Substitutions in a minibinder against an archaeal peptidylprolyl isomerase

Target sequence: MAVMNTTLGTILLELYEDKMPNTSANFIRLANDGFYNGLVFHRVIDDFMIQGGGYYPNGTEKISPYGPIDLEINPDVHHLDGTIGMARTSDPDSATSQFFIDDGAQRFLEPGGSDPNGYAAFGRVVKGIDVVRAIAQVETMTKYGVMEDWPIDDIIIESITIIHSS

Starting binder sequence: MSAKEKFEILAGKLKAEGKITFDEVLDVLLNADLEASQNRELKKLARGKGSKKAKTIVRVIKIYFHMKQQGLEVTKEKMKNIKKLVEQ

Co-folded model of the target and the binder:
């Protein structure tokens, strides 16, 4: 379990550590390092997703000390409402720290959709889906010249605490 | 009909929550060769609108711009598959 405290509220996540071990372990080590503390949701789009974990409020990118991870796909794991996945470039093996949470089901993010390789899905919101929707619906602007869909009032990840409940 | 006219009709329907067909959207997105300002306006009109009438179409427009941002190939066949996935 991960407890994500944001400036708009708390999101409780179940992580699929058994089905998505490599992706989950990468998120957990970054959370345990305090890597995400003070980073923002920098790209939010209503009825699509909220994305964060890569930029400070001032637009500076924070670089993961662990580098990229390979794309991990499990056919039993889907992009449904509240699913957490890894953001990446067009290179399937380029994910580092940035994650997104689906606002509604986004099955087109699975293999064979918009990208033939798909995007790793590694957990789900178990509490705080209303916080996800509130973040997705905030007013946005282009910040720092080129960064579209950035919340006008920054939404800050205050902490991510890993709790093992089993 | 000209690309400008096609764009203006689609944009007007998005603003007014009018009936929009999938073929109409595809024709504009794939064939009209819109200017950068027209693409930005279309993306903005699709963003944050809570219209239930055009929800599938608005989502298709959002996904198109996501694919363009990612540098992904966008074809008519792929957009038809995307529509099916959105409707699931």
């Amino acid at each position: 379990m991960a407890v994500m405290n944001t400036t708009l509220g708390t999101i409780l996540l179940e992580l699929y550590e058994d089905k998505m071990p490599n992706t989950s372990a990468n998120f957990i080590r970054l959370a345990n390092d305090g890597f995400y503390n003070g980073l923002v949701f920098h790209r939010v789009i209503d009825d699509f997703m909220i994305q964060g974990g890569g930029y400070y409020p001032n637009g500076t990118e924070k670089i993961s000390p662990y580098g990229p991870i390979d794309l991990e796909i499990n056919p039993d794991v889907h992009h449904l409402d509240g699913t957490i996945g890894m953001a990446r470039t067009s290179d399937p093996d380029s994910a580092t720290s940035q994650f997104f949470i689906d606002d509604g089901a986004q099955r087109f993010l699975e293999p064979g959709g918009s990208d033939p390789n798909g995007y790793a899905a590694f957990g789900r919101v178990v509490k705080g889906i209303d916080v996800v929707r509130a973040i997705a619906q905030v007013e946005t602007m282009t910040k720092y010249g080129v960064m579209e869909d950035w919340p006008i009032d920054d939404i800050i990840i205050e902490s991510i605490t890993i709790i093992h409940s089993s | 009909m000209s690309a400008k006219e096609k764009f203006e009709i689609l944009a007007g329907k998005l603003k007014a929550e009018g009936k929009i067909t999938f073929d109409e959207v595809l024709d504009v997105l794939l064939n009209a060769d819109l200017e950068a300002s027209q693409n930005r306006e279309l993306k903005k009109l699709a963003r944050g609108k809570g219209s239930k009438k055009a929800k599938t179409i608005v989502r298709v427009i959002k996904i198109y711009f996501h694919m363009k941002q990612q540098g992904l190939e966008v074809t008519k066949e792929k957009m038809k598959n995307i529509k099916k996935l959105v409707e699931q």

The target was a peptidylprolyl isomerase from Archaea, and the binder had 88 residues. The site combined a hydrophobic patch (Ile45, Phe48, Phe108, Leu109) with acidic loop residues (Asp46, Asp47, Glu148, Asp149), a basic Arg43 and a loop from Gly112 to Asp115. At the start, binder helix 3 faced Glu148 and Asp149, while helices 4 and 5 covered the patch and the Gly112 loop. All structures and binding outcomes here were computed from models, not measured.

Design 1 carried D33N, Q70E and K84E. Of the old residues, only Gln70 had a steady contact, a hydrogen bond to target Tyr119. With these substitutions, predicted binding appeared enhanced, and all three were kept. Glu70 only grazed Tyr119 and its neighbours, while binder Lys49 and Arg59 took up contacts with target Asp47 and several other contacts lapsed. These exchanges did not clearly explain the gain.

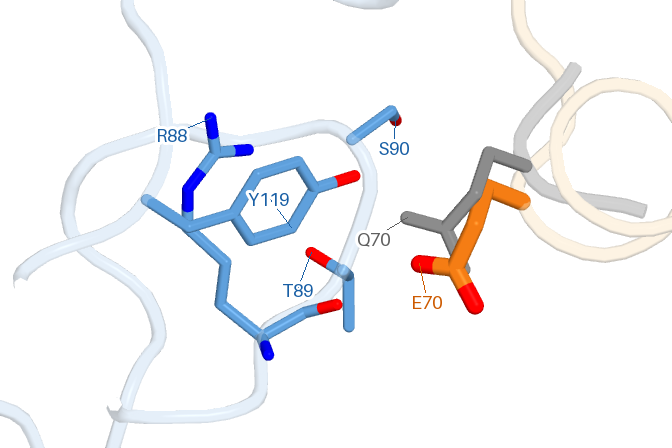
Q70E beside target Arg88, Thr89, Ser90 and Tyr119, with the old side chain gray, the new one orange and target residues blue. Here and below, any dashes link polar atoms that lie close in one sampled model; some don't hold up in repeat predictions, and the text doesn't count them.

Design 2 combined K49R and K62S. Lys49, in a loop, had rested against target Asp47, and Lys62, in helix 4, had hydrogen-bonded to the backbone of target Asp46. The variant was predicted to associate far less readily than the best design so far. No reliable pose emerged, but serine was probably too short to reach that backbone.

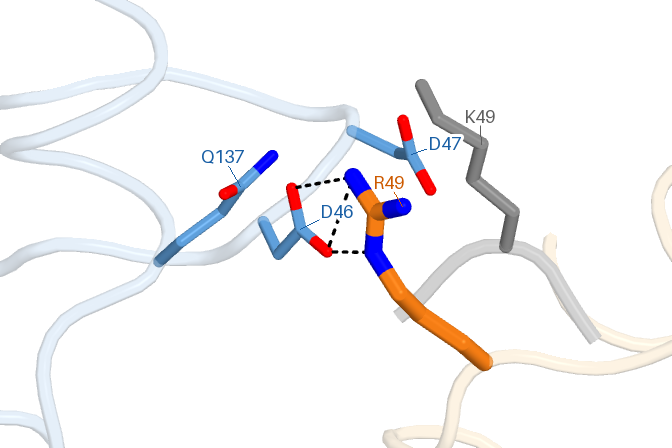
K49R near target Asp46, Asp47 and Gln137.

Design 3 introduced R47F and I82K. Arg47 had formed a salt bridge with target Asp149 and hydrogen bonds to Thr140 and the Val44 backbone, while Ile82 had touched target Ser114. The pair sharply reduced predicted affinity, and the binder could not be placed with confidence. Losing the arginine's polar contacts or putting a charge at a packing position could each have been responsible.

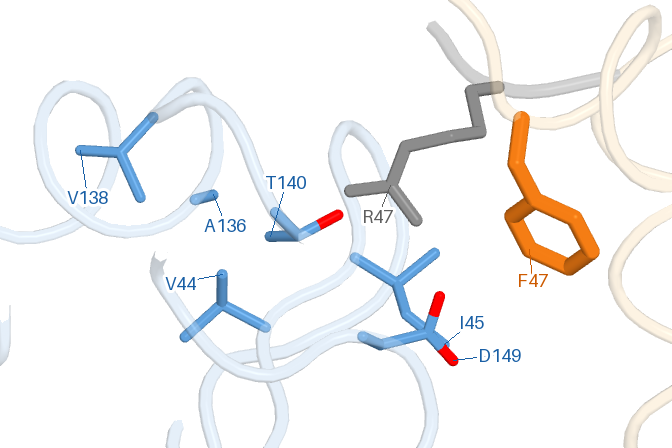
R47F near target Val44, Thr140 and Asp149.

Design 4 carried K43A, G48N and K78H. Lys43 had made salt bridges with target Glu148 and Asp149, whereas Gly48 had only brushed target Asp46, and Lys78 target Gly113 and Ser114. Modelled binding strength seemed far lower than for the best design so far. The pose was uncertain, though removing a positive charge from the acidic loop was a plausible cause.

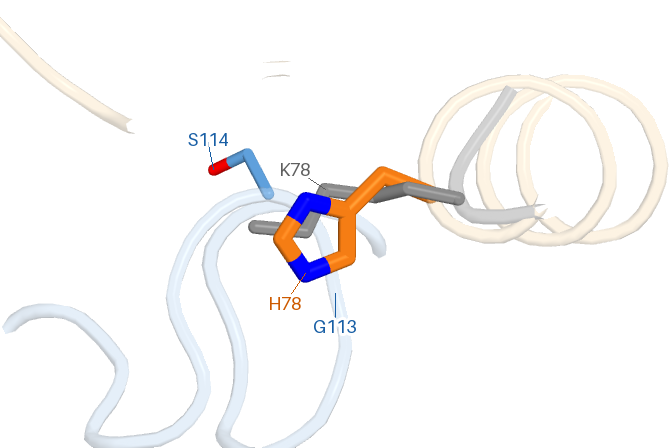
K78H near target Gly113 and Ser114.

Design 5 changed helix 4 with K62N, I63S and Q69L. The old residues had contacted the target's Asp46 backbone, Phe108 and Arg43, respectively. When these substitutions were applied, predicted binding went down steeply, leaving no dependable pose. Two hydrogen bonds and a hydrophobic contact were at risk together, so no single change could be blamed.

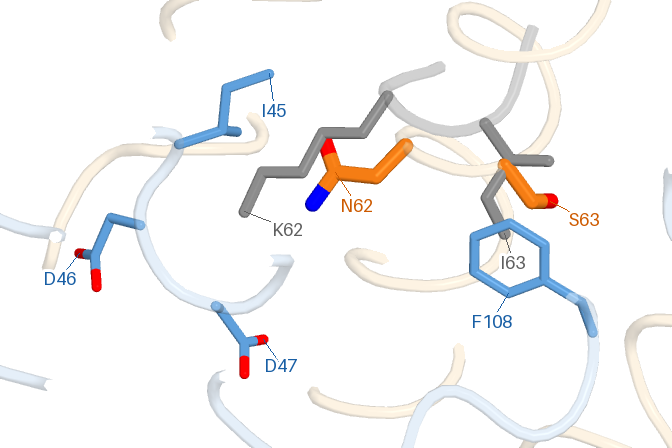
K62N and I63S near target Ile45, Asp46, Asp47 and Phe108.

Design 6 made I63L and L85H, at two positions that had lain against target Phe108. In their presence, computed binding appeared greatly diminished, and the binder's placement was unresolved. The aromatic ring may have been poorly served by a more polar histidine, a differently branched leucine, or both.

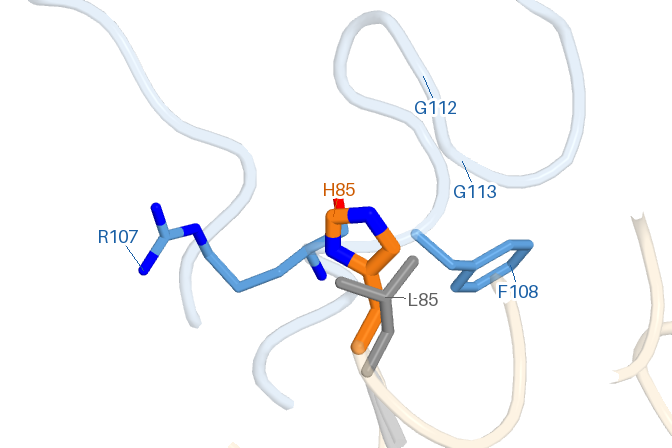
L85H near target Arg107, Phe108, Gly112 and Gly113.

Design 7 combined K43R and H66W. Lys43 had paired with target Glu148 and Asp149, and His66, in helix 4, had touched target Phe48. This variant was predicted to associate more readily and became the best design so far. Trp66 reached target Phe48, Phe108, Leu109, Ser114 and Tyr119, while binder Arg43 kept the bridge to Glu148. Binder Arg59 also returned from target Asp47 to its original partners, Ala105 and Gln106. The large indole probably filled the hydrophobic patch better than histidine, although it was not tested alone.

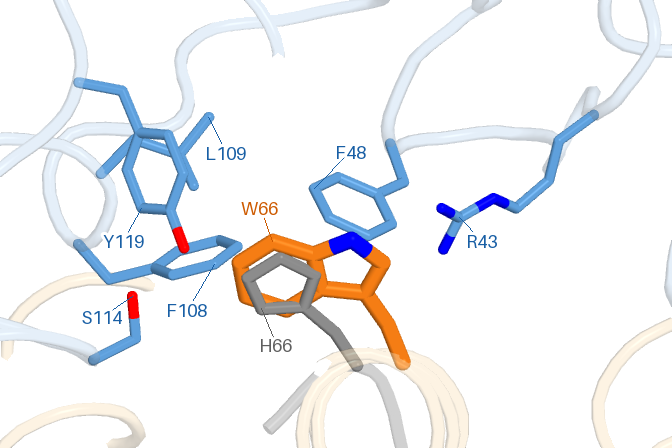
H66W among target Phe48, Phe108, Leu109, Ser114 and Tyr119.

Design 8 introduced K55Y and Q69E. Lys55 had skimmed target Asp47, and Gln69 had hydrogen-bonded to target Arg43 and touched Glu148. The pair was about neutral for predicted affinity and was not kept. Tyr55 lay against Asp47, and Glu69 formed a salt bridge with target Arg43, but repulsion from nearby Glu148 and Asp149 may have cancelled the benefit.

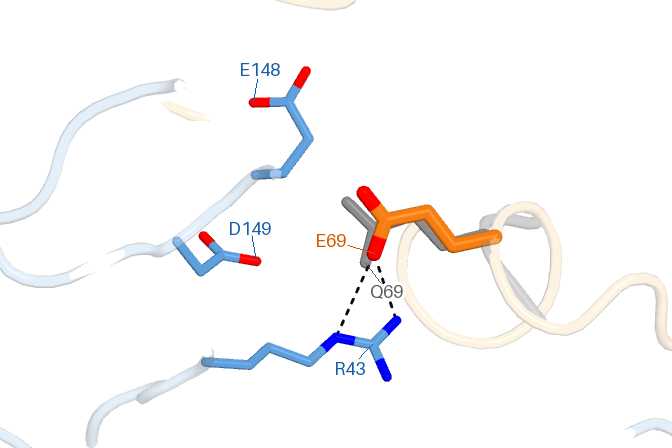
Q69E near target Arg43, Glu148 and Asp149.

Design 9 carried Q69D and V86I, replacing the same glutamine and a helix 5 valine that had scarcely reached target Phe108. Modelled binding strength seemed higher than for the best design so far, and both were carried forward. Ile86 packed against Phe108, suggesting that its extra carbon closed a gap. Asp69 lost the glutamine's contacts and sat near the like charge of target Asp149, so its own contacts offered no reason for the gain.

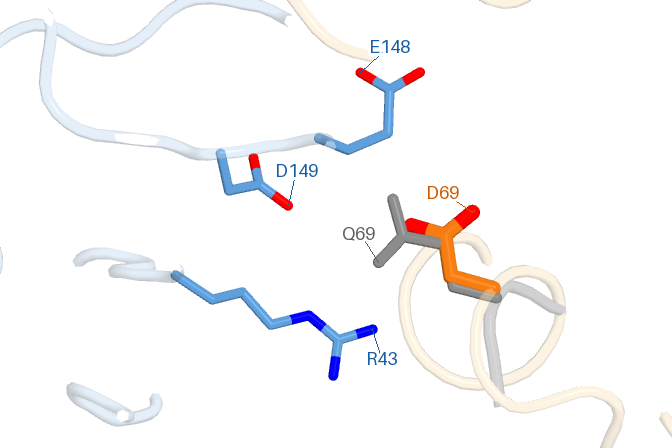
Q69D near target Arg43, Glu148 and Asp149.

Design 10 made R47F, I82V and L85M. Arg47 had held target Val44, Thr140 and Asp149, while Ile82 and Leu85 both touched target Phe108. Once the three were applied, predicted binding fell a long way. Val82 and Met85 still met Phe108, but Phe47 merely leaned on target Ile45 and Asp149, and binder Trp66 and Lys78 lost target Ser114. Both designs with R47F fared badly, which suggested that packing could not replace the arginine's charge and hydrogen bonds.

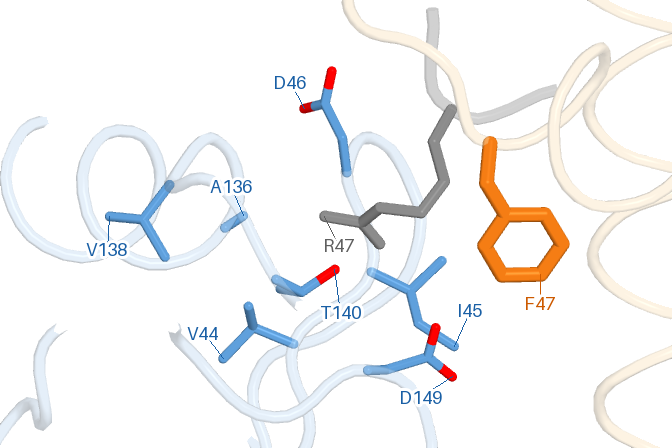
R47F near target Val44, Ile45, Thr140 and Asp149.

Design 11 combined K55R and N81R. Lys55 had been in marginal contact with target Asp47, and Asn81 had hydrogen-bonded to the backbone of target Gly112. With both arginines present, predicted binding appeared enhanced, making this the best design so far. Arg55 formed a salt bridge with Asp47, whereas Arg81 only grazed Gly112. The new ion pair, perhaps allowed by arginine's longer reach, probably outweighed the lost hydrogen bond.

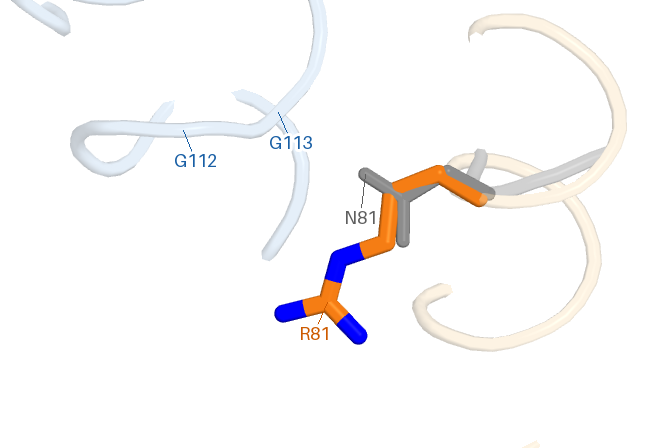
N81R near target Gly112 and Gly113.

Design 12 introduced R43W and E70A. Binder Arg43 had rested on target Glu148, and Glu70 had by now formed a salt bridge with the target's own Arg43. The variant was expected to associate much less readily than the best design so far. Trp43 found no steady partner, Ala70 made a backbone hydrogen bond with target Ser90, and the binder shifted, taking Trp66 off target Phe108. The two charged residues may have helped to hold the helices in position.

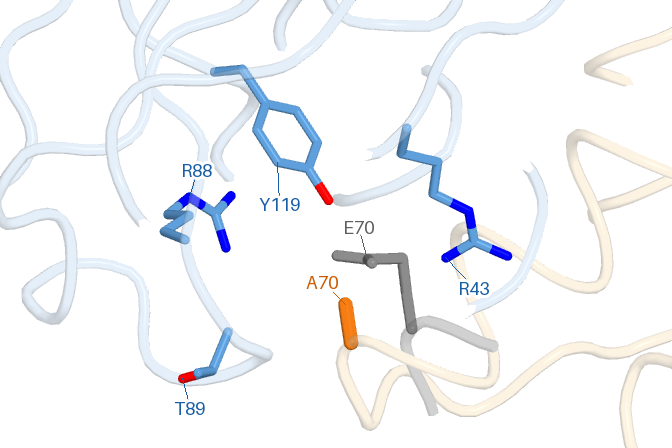
E70A near target Arg43, Arg88, Thr89 and Tyr119.

Design 13 carried R59K, E73P and I82V. Arg59 had contacted target Asp47, Ala105 and Gln106, Ile82 had touched target Phe108 and Ser114, and the loop residue Glu73 had no steady partner. The substitutions left predicted affinity roughly unchanged and were not kept. Lys59 still reached Asp47 and Gln106, Val82 retained both contacts, and Pro73 stayed off the interface. The two conservative replacements apparently preserved enough of the original chemistry.

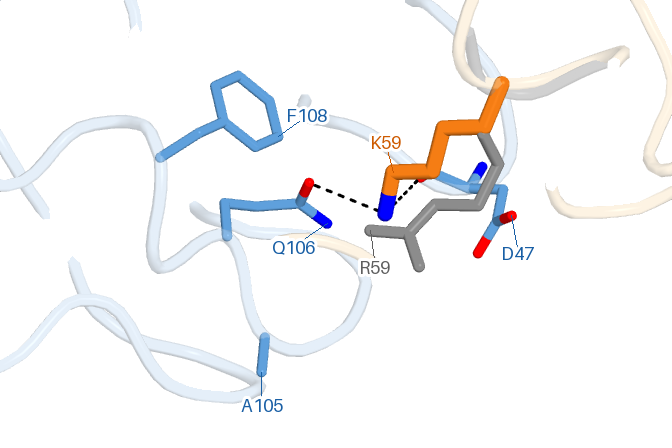
R59K near target Asp47, Ala105, Gln106 and Phe108.

Design 14 made R47H, E70Q and L85H. Arg47 and Glu70 had been paired with target Asp149 and Arg43, respectively, and Leu85 had covered target Phe108. Computed binding strength seemed far below that of the best design so far. In a shifted pose, all three new residues made hydrogen bonds, but both salt bridges were gone and binder Arg43 came close to target Arg43. Neutral polar contacts were probably a poor exchange for complementary charges.

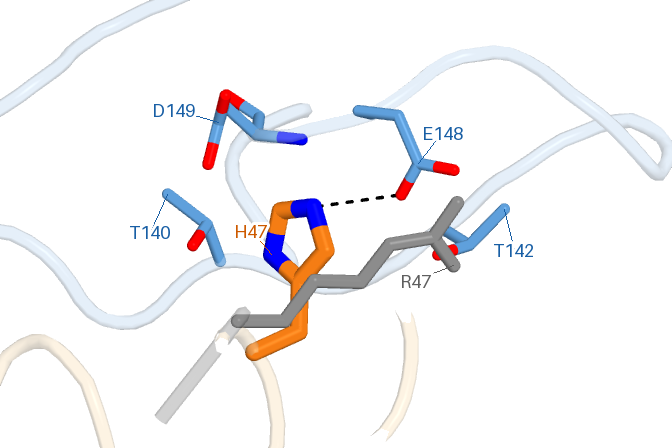
R47H near target Thr140, Thr142, Glu148 and Asp149, with the old binder laid onto the new pose.

Design 15 combined E70K and I82G. Glu70 had bridged to target Arg43, and Ile82 had sat against target Phe108 and Ser114. When the pair was applied, predicted binding dropped sharply, with no trustworthy pose. Lysine may have been repelled by the target arginine, while glycine removed a packing side chain and could have loosened helix 5.

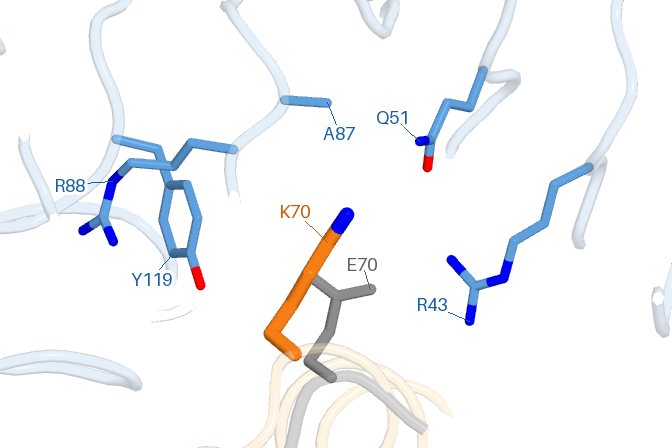
E70K near target Arg43, Gln51, Arg88 and Tyr119.

Design 16 introduced R40H, R55I and R81Y. Arg55 had paired with target Asp47, while Arg40 and Arg81 had only brushed target Thr142 and Gly112. In the presence of these changes, modelled binding appeared diminished. His40 and Tyr81 remained peripheral, and Ile55 had no steady contact. Losing the Arg55 bridge was the likeliest cause, even though binder Lys62 took over the pairing with Asp47.

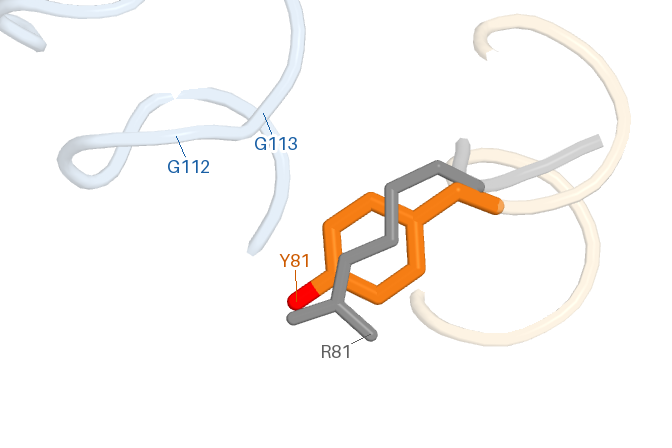
R81Y near target Gly112 and Gly113.

Design 17 changed helix 3 with R40Q and R43S. Arg40 had lightly touched target Thr142, and binder Arg43 had lain against target Glu148. The variant was predicted to associate far less readily than the best design so far. Gln40 stayed marginal, Ser43 had no steady contact, and binder Asp69 now sat near Glu148. Removing two positive charges probably left the binder poorly matched to this acidic loop.

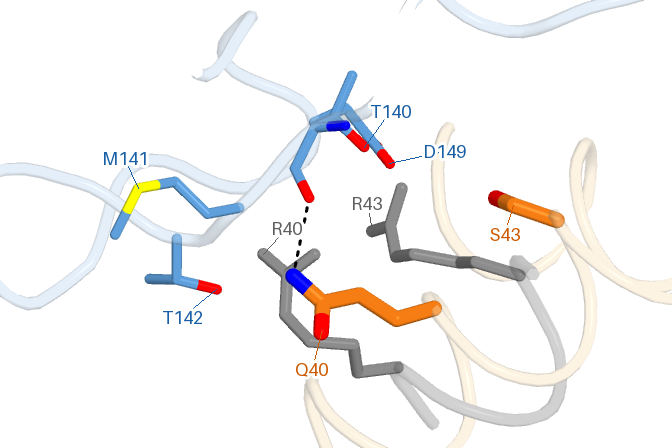
R40Q and R43S near target Thr140, Met141, Thr142 and Asp149, with the old binder laid onto the new pose.

Design 18 carried R40H, K78H and I86Q. Arg40 had skimmed target Thr142, Lys78 had hydrogen-bonded to the backbone of target Ser114, and Ile86 had touched target Phe108. The substitutions greatly reduced predicted affinity. His40 and Gln86 had no steady contacts, His78 just reached target Gly113, and binder Trp66 and Ile82 lost Ser114. Helix 5 had probably loosened its hold on both Phe108 and the neighbouring loop.

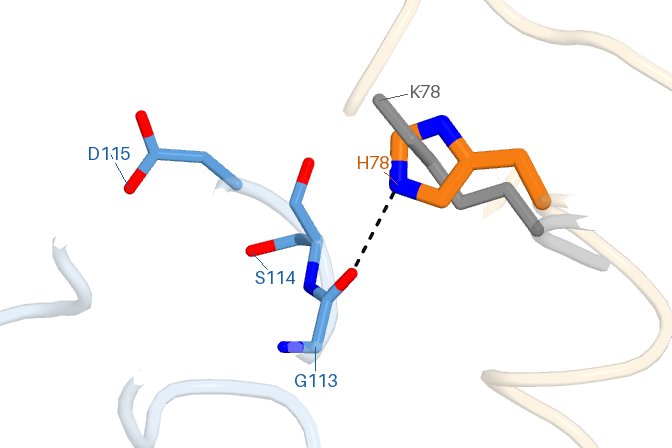
K78H near target Gly113, Ser114 and Asp115.

The best design overall was design 11, carrying D33N, K43R, K55R, H66W, Q69D, Q70E, N81R, K84E and V86I. Its interface was modelled with confidence, and it was predicted to bind far better than the starting binder.

Final binder sequence: MSAKEKFEILAGKLKAEGKITFDEVLDVLLNANLEASQNRELRKLARGKGSKKARTIVRVIKIYFWMKDEGLEVTKEKMKRIKELIEQ

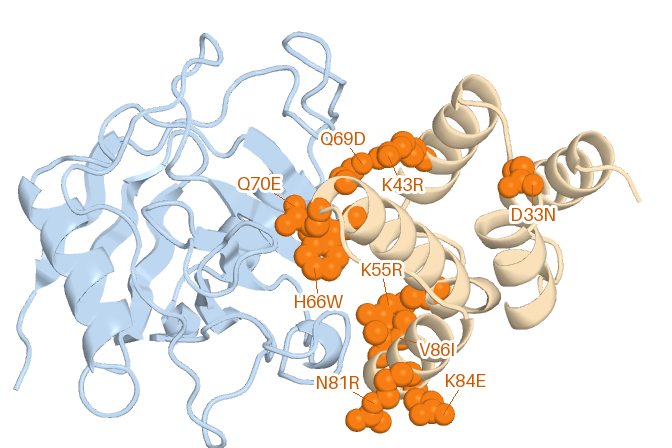
The whole final complex, with the target pale blue, the binder pale orange and side chains that differ from the start as orange spheres.

The predictions favored a hydrophobic centre, with binder Trp66 spanning target Phe48, Phe108 and Leu109, and aliphatic side chains at binder positions 63, 82, 85 and 86 around Phe108. Around it, they favored long basic side chains: arginines at binder positions 43, 47 and 55 facing target Glu148, Asp149 and Asp47, arginine or lysine at 59, and lysines at 62 and 78 reaching the target backbone at Asp46 and Ser114. Binder Glu70 supplied the opposite charge for target Arg43.

Because substitutions always came in groups, these preferences remained inferences. The predictions argued against removing the positive charge at binder positions 43 or 47, shortening Lys62, neutralizing or reversing Glu70 once it had paired with target Arg43, and placing polar residues or glycine against target Phe108.